# Fitting a two-helix minibinder to a mixed acidic and greasy surface on CorA

The target is the magnesium and cobalt transport protein CorA from Bacteroidota, possibly a single domain of it. Its binding site sets a mixed chemical problem. Greasy and aromatic side chains sit among acidic ones, with a few polar and basic groups between them. A binder therefore has to bury nonpolar surface without stranding charges, and to place positive charge where the target is negative. Nothing here was measured at the bench: structures and outcomes alike are computed.

Target sequence: MKRPEIHKNSKVKAMNKGKLDWIIDQYLLEKIDESTFCNEYHNLFVNEMDVSTFTDIEYVIFSNLSDISQRFTEYKEDFKLWKGFVTAEELKQKVVETKARLKEQK

Starting binder sequence: MEEEEESEEEEEERKMKMHIKARLKRIFDSFKRDLKNQLEDVYAELERTENEEEKEILKAIIEALTAQFQLTEKDFELIKEEIKKQ

Co-folded model of the target and the binder:
Amino acid sequence: MKRPEIHKNSKVKAMNKGKLDWIIDQYLLEKIDESTFCNEYHNLFVNEMDVSTFTDIEYVIFSNLSDISQRFTEYKEDFKLWKGFVTAEELKQKVVETKARLKEQK
Amino acid sequence: MEEEEESEEEEEERKMKMHIKARLKRIFDSFKRDLKNQLEDVYAELERTENEEEKEILKAIIEALTAQFQLTEKDFELIKEEIKKQ
């Protein structure tokens, strides 16, 4: 016998993962800028996401992008202090890589 | 992967460790978010400041906040390694 309660909860939480996919697409389609993307991605992944809906691989993929987005800076002076900061070009490349990795998991 | 089927006990333990790691990451990410917001505020203040002594203080604050951001990331990496050993 199926366990419908688990399926219903997974469906709701899978919609939350869809929001992460959606915001990635908004950025790649140039509908939002880097700053907006980084702020919204942080809110979706850190504040609103229920991590129990991720596979281990999905969590790592989304979590890595979260780390990169937090290191994004518009201030060139930051790179004089720490080379770990991320430029807009590097952010875009990492988002493209993330989308490709997520597609391989489907 | 060639792994065999997990027992119910092993699956429950794995899910618990994942939830613990995620909760710790949320705490550290919130600290990093706060540090980034403060950096942006200090940069905005630096642009408005004309006094050279005040500028040097603001630059020192930027250096300190950047160091705290790096330390926060380093500390979380150490905690992740410790959790793996469990």

The starting binder is a minibinder that meets the target with two helices. On helix 1, Met18 and Ala22 lie against the target's Val51 and Tyr59, Lys25 and Lys32 pair with Asp67, and Tyr43 reaches Asp78. On helix 2, Thr66 and Phe69 cover a patch that includes Leu81, Trp82 and Phe85, while Glu73 pairs with Arg71. This binder is the first baseline.

## Tyr43Phe + Glu73Ile

In the baseline, Tyr43 packs against the target's Tyr75, Glu77 and Asp78 and hydrogen-bonds to Asp78. Glu73, on helix 2, forms a salt bridge with Arg71. The first change removes a hydroxyl, the second a negative charge.

The design falls far behind in the prediction, and the baseline stays. The model does not settle on a binding pose, so no new contacts can be read. Both changes give up a polar partner, which may be the cause, but the pair does not show which matters more.

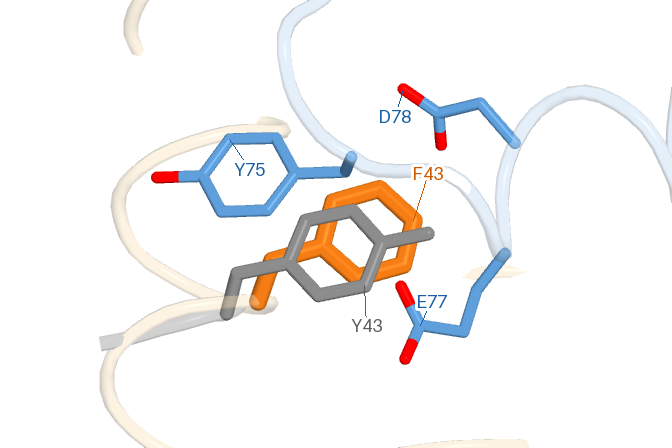
Tyr43Phe laid onto the earlier design's pose, with the old side chain in gray, the new one in orange, and the target's Tyr75, Glu77 and Asp78 in blue. These views use one predicted model apiece and draw its polar contacts as dashes; only those that persist from model to model count as bonds in the text.

## Met18Lys + Lys32Leu

Met18 packs on the target's Val51 and Tyr59. Further along helix 1, Lys32 forms a salt bridge with Asp67 and lies against Gln70. One change brings a charge into a largely nonpolar spot, and the other takes a charge away from an acidic one.

Predicted affinity decreases sharply, and the baseline is kept. The placement of the binder is too uncertain to list contacts. A lysine facing Val51 is probably a poor match, though the share of each change is unknown.

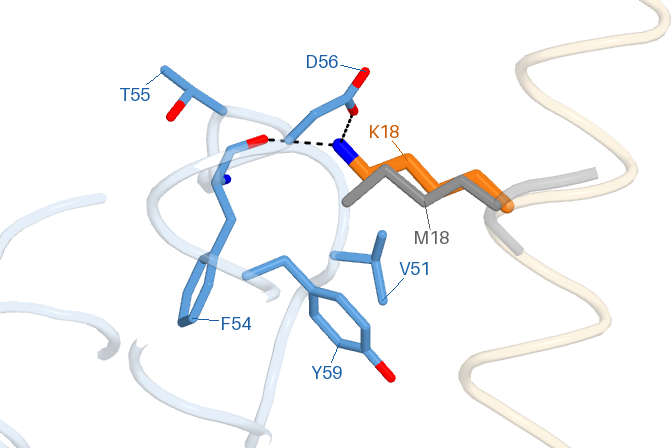
Met18Lys beside the target's Val51, Phe54, Thr55, Asp56 and Tyr59.

## Lys25Phe + Glu40Leu

Lys25 packs on the target's Phe45 and Ser63 and forms a salt bridge with Asp67. Glu40, nearer the end of helix 1, makes only slight contact with Tyr75. Both replacements are nonpolar.

The modelled interaction becomes much weaker, so the baseline does not move. No trustworthy arrangement emerges for either new side chain. Phenylalanine cannot replace the charge pairing with Asp67, a likely but unisolated cost.

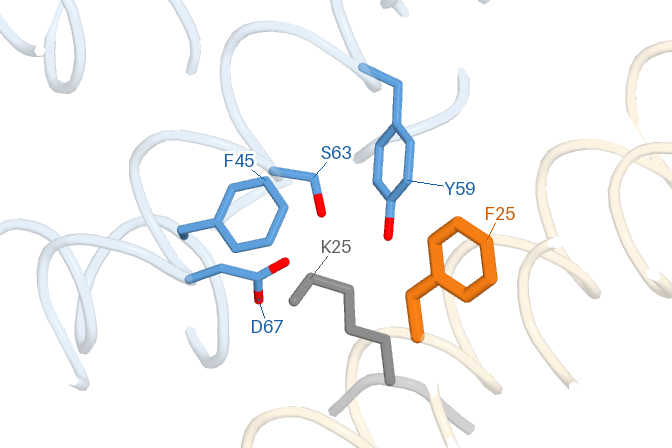
Lys25Phe with the target's Phe45, Tyr59, Ser63 and Asp67.

## Lys32Leu + Ala60Gln

Lys32 again gives up its salt bridge with Asp67 and its packing on Gln70. Ala60, on helix 2, has no steady contact with the target, and its replacement is larger and polar.

This design comes out far behind in the prediction and is not carried forward. The modelled complex is too unsure to show what Leu32 or Gln60 touches. Position 32 loses its charge, but the contacts do not show whether that or the new glutamine accounts for the result.

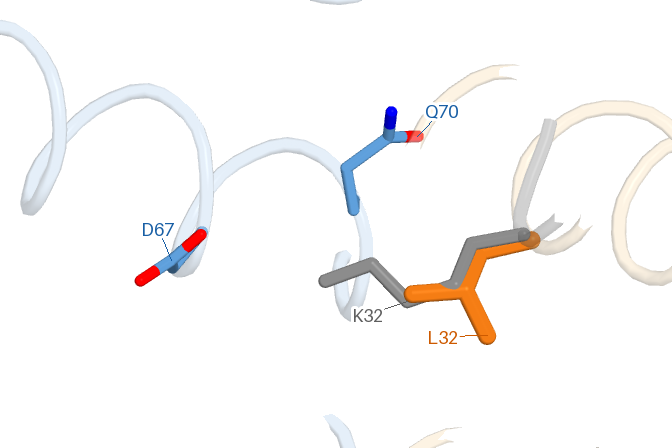
Lys32Leu and the target's Asp67 and Gln70.

## Lys25Tyr + Asp29Tyr

Lys25 packs on the target's Phe45 and Ser63 and pairs with Asp67. One turn along, Asp29 packs on Val46 and Gln70 and hydrogen-bonds to Gln70, but its negative charge lies close to that of Asp67.

Predicted affinity decreases plainly, and the baseline remains. Here the contacts can be read. Tyr25 packs on Tyr59. Tyr29 packs on Phe45, Val46, Ser66 and Asp67, with hydrogen bonds to Asp67 and to the backbone of Ser63. Elsewhere, Arg14 loses its salt bridge with Asp56. The new tyrosine contacts may not make up for the lost salt bridges.

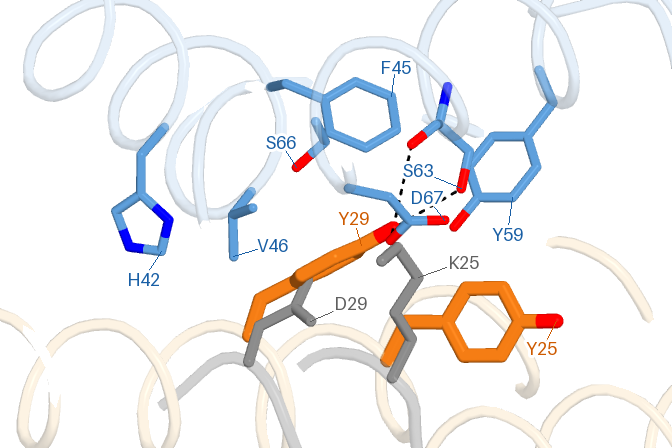
Lys25Tyr and Asp29Tyr among the target's His42, Phe45, Val46, Tyr59, Ser63, Ser66 and Asp67.

## Arg14Gln + Lys32Leu

Arg14, near the start of helix 1, forms a salt bridge with the target's Asp56. Lys32 forms one with Asp67 and also packs on Gln70. Both replacements are uncharged.

The design drops far behind the baseline, which stays in place. Its pose cannot be trusted enough to describe new contacts. Two positive charges facing acidic residues disappear together, a plausible reason for the weaker prediction, but their effects cannot be separated.

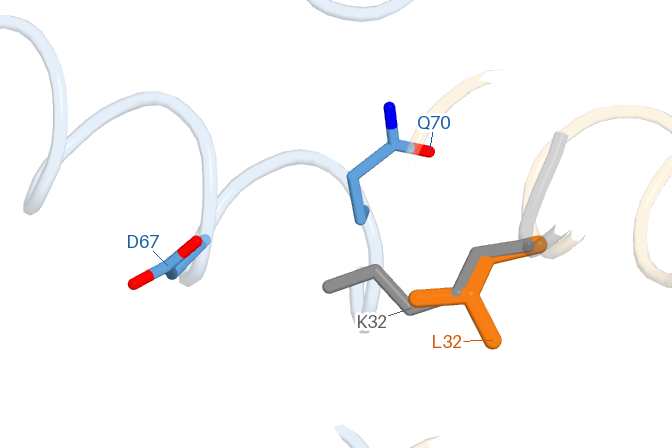
The Lys32Leu change, drawn with the target's Asp67 and Gln70.

## Lys32Arg + Glu63Met

Lys32 holds its salt bridge with Asp67 and packs on Gln70. Glu63, on helix 2, packs on the target's Leu81. The first change keeps the positive charge, while the second swaps a charged side chain for a nonpolar one.

The modelled interaction gets weaker, and the baseline is retained. Arg32 reproduces both contacts of the lysine, whereas Met63 only grazes Leu81. Glu73 also loses its salt bridge with Arg71, while Lys80 gains one with Asp67. The reduced packing at position 63 may contribute, but the contact changes are mixed.

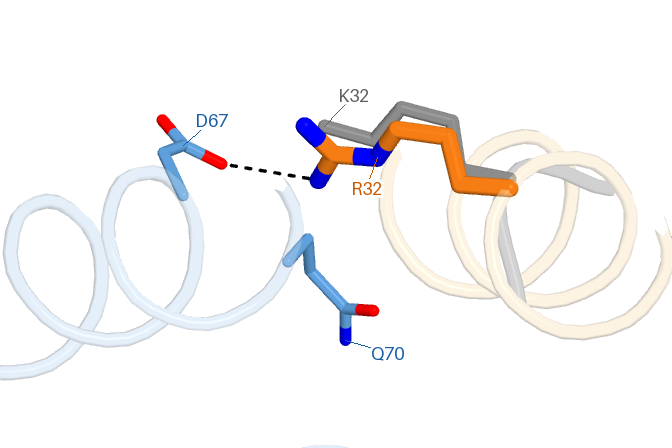
Lys32Arg with the target's Asp67 and Gln70.

## Ala22Met + Gln70Glu

Ala22 is a small residue packed on the target's Val51 and Tyr59. Gln70, on helix 2, packs on Trp82. The changes add bulk at the first position and negative charge at the second.

The prediction puts this design far behind, and the baseline is unchanged. The model offers no dependable pose. Methionine may be too large for the space beside Val51, but the new charge at position 70 is an equally open explanation.

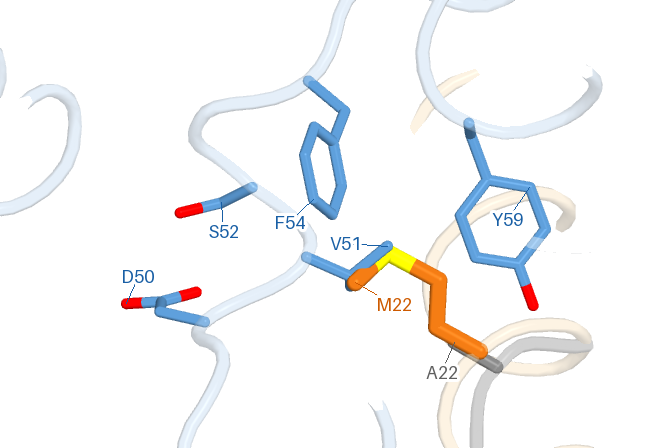
Ala22Met laid onto the earlier design's pose, with the target's Asp50, Val51, Ser52, Phe54 and Tyr59.

## Lys25Glu + Lys36Arg

Lys25 packs on the target's Phe45 and Ser63 and forms a salt bridge with Asp67. Lys36 hydrogen-bonds to the backbone of Phe72. The first change reverses a charge, and the second preserves one in a bulkier side chain.

Predicted affinity falls by a large margin, leaving the baseline as it was. New contacts remain unresolved. Glutamate at position 25 would set negative against negative near Asp67, which is the likelier problem, although the arginine is not tested alone.

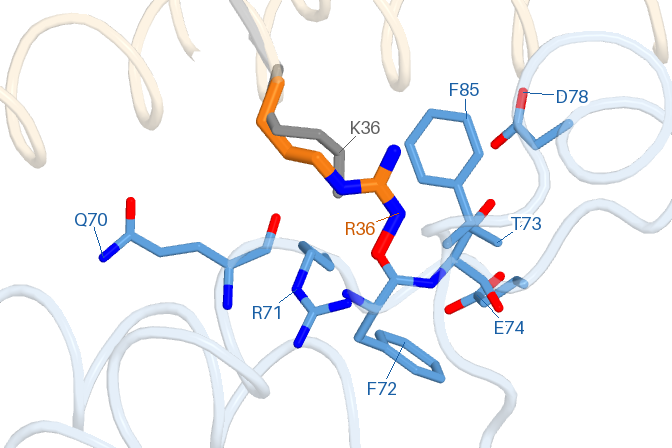
Lys36Arg near the target's Gln70, Arg71, Phe72, Thr73, Glu74, Asp78 and Phe85.

## Asp29Leu + Tyr43Arg

Asp29 packs on the target's Val46 and Gln70 and hydrogen-bonds to Gln70, with Asp67 as an unfavorable neighbor. Tyr43 packs on Tyr75, Glu77 and Asp78 and hydrogen-bonds to Asp78. One change removes a negative charge, and the other adds a positive one.

The design comes out ahead in the prediction and becomes the new baseline. Leu29 packs on Phe45, Val46, Ser66 and Gln70, and its backbone hydrogen-bonds to Gln70. Arg43 packs on Tyr75 and Glu77 and forms a salt bridge with Asp78. Arg14 loses its salt bridge with Asp56. Better charge matching probably helps at both sites, but the gain belongs to the pair.

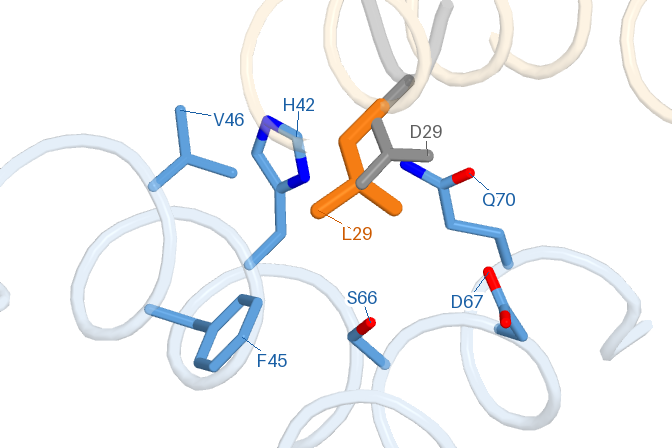
Asp29Leu with the target's His42, Phe45, Val46, Ser66, Asp67 and Gln70.

## Arg14Tyr + Lys32Ile

In the new baseline, Arg14 has no steady contact with the target. Lys32 still pairs with Asp67 and packs on Gln70. The changes put an aromatic side chain at position 14 and a branched nonpolar one at position 32.

Predicted affinity decreases strongly, so the baseline holds. How the binder would sit is left unclear by the model. Isoleucine cannot form the salt bridge with Asp67, but Tyr14 came with it, and the contacts do not settle the cause.

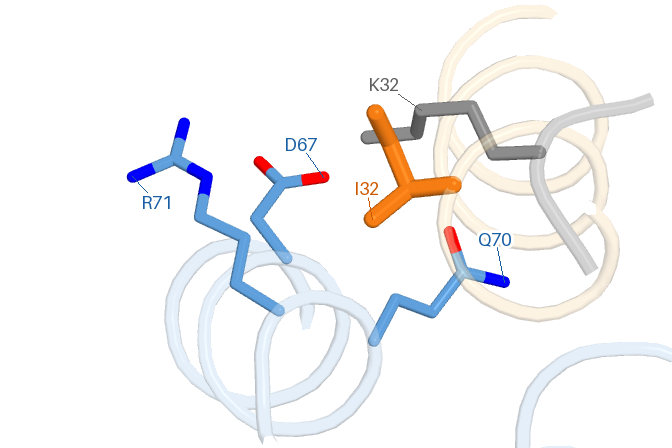
Lys32Ile laid onto the earlier design's pose, with the target's Asp67, Gln70 and Arg71.

## Lys32Thr + Arg43Lys

Lys32 pairs with the target's Asp67 and packs on Gln70. Arg43 packs on Tyr75 and Glu77 and forms a salt bridge with Asp78. Threonine is shorter and uncharged, while lysine keeps the positive charge.

The modelled interaction is far weaker, and this design is set aside. No reliable contacts replace the old ones. Since position 43 stays positive, overall charge there cannot be the explanation; the loss of size and charge at position 32 is one possibility.

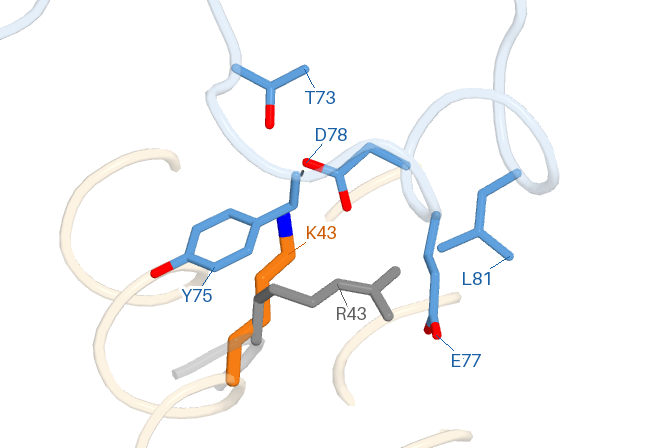
Arg43Lys with the target's Thr73, Tyr75, Glu77, Asp78 and Leu81.

## Lys32Tyr + Leu39Phe

Lys32 has its salt bridge with the target's Asp67 and its packing on Gln70. Leu39 makes only light contact with Phe85. Both positions receive a larger aromatic side chain.

This one ends far behind in the prediction, with no change of baseline. The modelled pose is not secure enough to interpret. Added bulk on helix 1 may be hard to fit, but neither change is isolated.

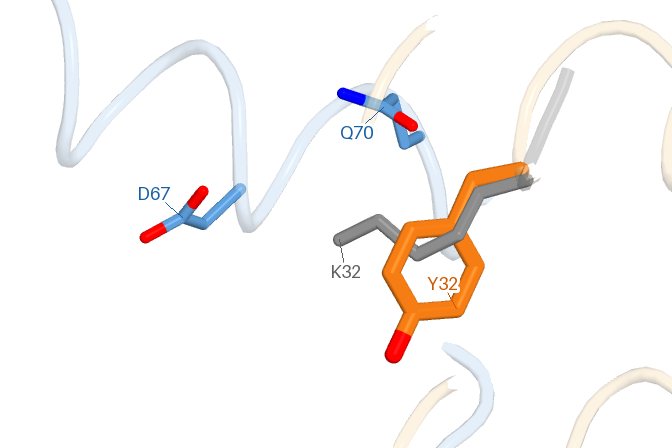
Lys32Tyr beside the target's Asp67 and Gln70.

## Met18Asp + Glu73Phe

Met18 now packs on the target's Val51, Phe54 and Tyr59. Glu73 forms a salt bridge with Arg71. The changes put a charge at the nonpolar contact and an aromatic ring at the charged one.

Predicted affinity drops heavily, and the baseline stands. The model finds no convincing fit. Each replacement seems mismatched to its surroundings in polarity, a reason that suits both positions without ranking them.

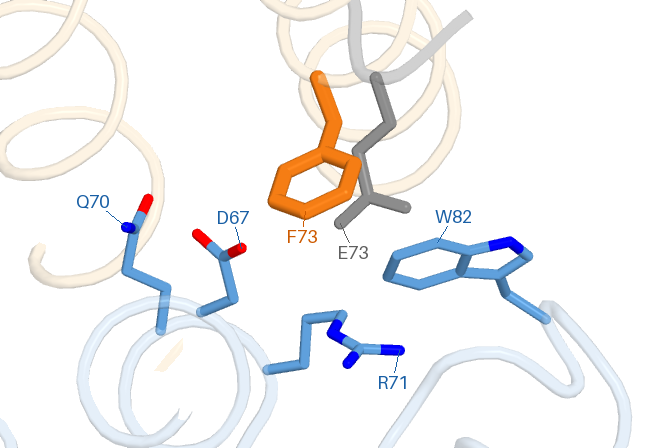
Glu73Phe with the target's Asp67, Gln70, Arg71 and Trp82.

## Arg33Gln + Glu73Ile

Arg33 hydrogen-bonds to the target's Asn39 and packs on Asn39 and His42. Glu73 pairs with Arg71. Both changes remove a charge, and glutamine is also shorter than arginine.

The design lands far behind the baseline, which is kept. Its contacts cannot be assigned with confidence. The shorter side chain at position 33 and the missing partner for Arg71 may both weaken the predicted fit.

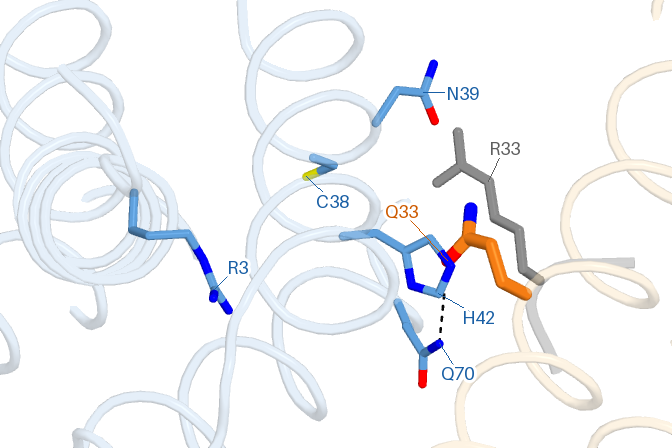
Arg33Gln near the target's Arg3, Cys38, Asn39, His42 and Gln70.

## Lys25Ser + Glu73Trp

Lys25 hydrogen-bonds to the target's Ser63 and forms a salt bridge with Asp67. Glu73 has its salt bridge with Arg71. Serine is small and neutral, while tryptophan is large and aromatic.

Once more the predicted interaction weakens greatly, and the baseline does not change. The binding pose stays unresolved. Both replacements lack the charge needed for the original salt bridges, a likely handicap shared between them.

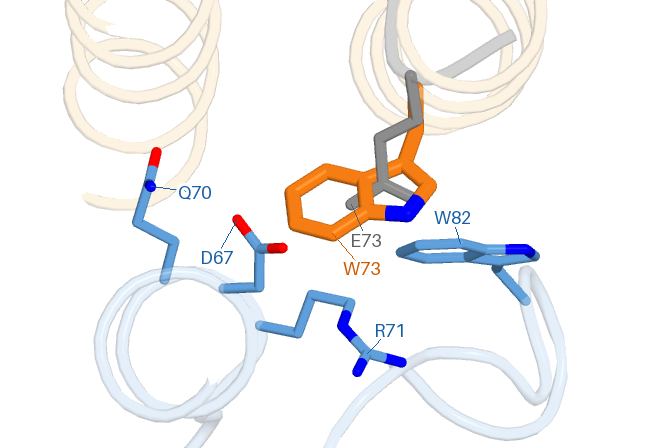
Glu73Trp with the target's Asp67, Gln70, Arg71 and Trp82.

## Lys32Leu + Glu40Asp

Lys32 forms a salt bridge with the target's Asp67 and packs on Gln70. Glu40 lies at the edge of Phe72 and Tyr75. The first change removes a charge, while the second keeps the charge on a shorter side chain.

The design comes out ahead in the prediction and becomes the baseline. Leu32 still packs on Gln70. Asp40 packs on Tyr75, though its charge lies close to that of Asp78. Lys36 gains packing and a hydrogen bond with Thr73, and Arg33 gains a hydrogen bond to Gln70. Glu73 loses its salt bridge with Arg71. The contacts do not clearly explain the gain, given the lost salt bridges.

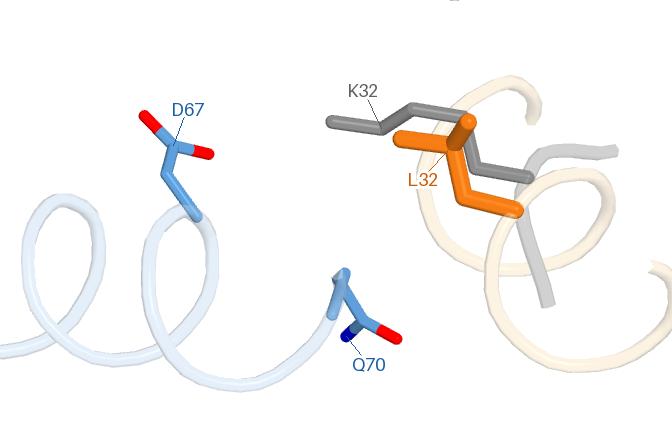
Lys32Leu in place, with the target's Asp67 and Gln70.

## Ala22Ile + Thr66Val

Ala22 packs on the target's Val51 and Tyr59. On helix 2, Thr66 packs on Leu81 and Phe85. Both replacements are nonpolar and branched.

Predicted affinity increases, and this design takes over as the baseline. Ile22 packs on Val51 but no longer on Tyr59, and Val66 keeps both of its contacts. Arg26 adds a hydrogen bond to the backbone of Met49, while Gln70 loses one to the backbone of Leu81. Nonpolar side chains probably suit these greasy neighbors, but the two effects are not separated.

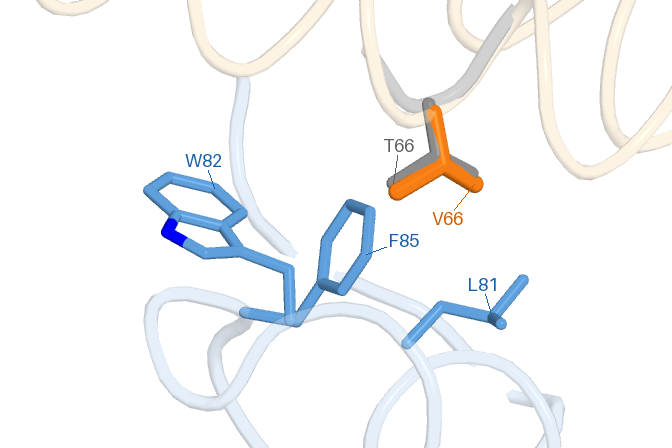
Thr66Val with the target's Leu81, Trp82 and Phe85.

## The final design

The last baseline is the best design overall, and its predicted affinity is far higher than that of the starting binder. It carries Ala22Ile, Asp29Leu, Lys32Leu, Glu40Asp, Tyr43Arg and Thr66Val.

Final binder sequence: MEEEEESEEEEEERKMKMHIKIRLKRIFLSFLRDLKNQLDDVRAELERTENEEEKEILKAIIEALVAQFQLTEKDFELIKEEIKKQ

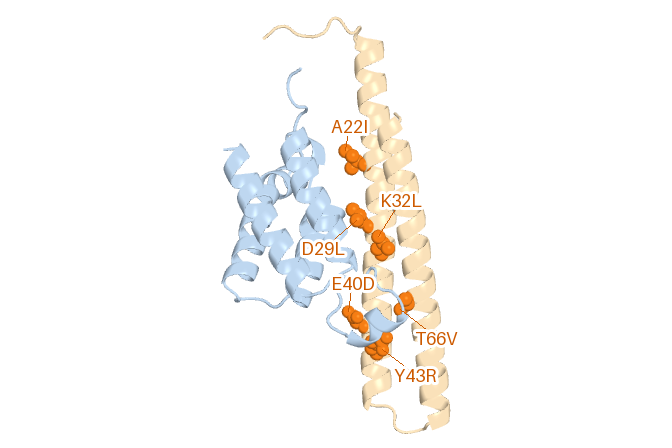
The whole final complex, with the target in pale blue, the binder in pale orange, and the side chains that differ from the start as orange spheres.

## What this target wants from a binder

The predictions favor nonpolar side chains on helix 1 where it meets the target's Val46 and Val51. Leucine at position 29 and isoleucine at 22 both belong to designs that moved ahead. Methionine at 22 did not, though it arrived with a new charge at position 70. At position 18, both charged replacements fell far behind, so keeping methionine is the safer choice.

Positive charge is favored at selected points. Lysine at position 25 serves Ser63 and the acidic surroundings of Asp67, and every replacement tried there came out behind. Arginine at 43 pairs with Asp78, and arginine at 33 reaches Asn39 and Gln70. Lysine at 36 meets Thr73 and Asp78 in the final model. Position 32 is less clear: leucine sits in the best design but fell far behind in two earlier pairings, so its value may depend on its surroundings.

On helix 2, valine at 66 and phenylalanine at 69 cover the patch formed by Leu81, Trp82 and Phe85. Glutamate at 73 is best kept near Arg71, since isoleucine, phenylalanine and tryptophan all came out far behind.

What the predictions advise against is charge facing Val51, negative charge beside Asp67, and greasy replacements opposite Arg71. Because every change was made in a pair, these remain computed preferences rather than proven effects of single residues.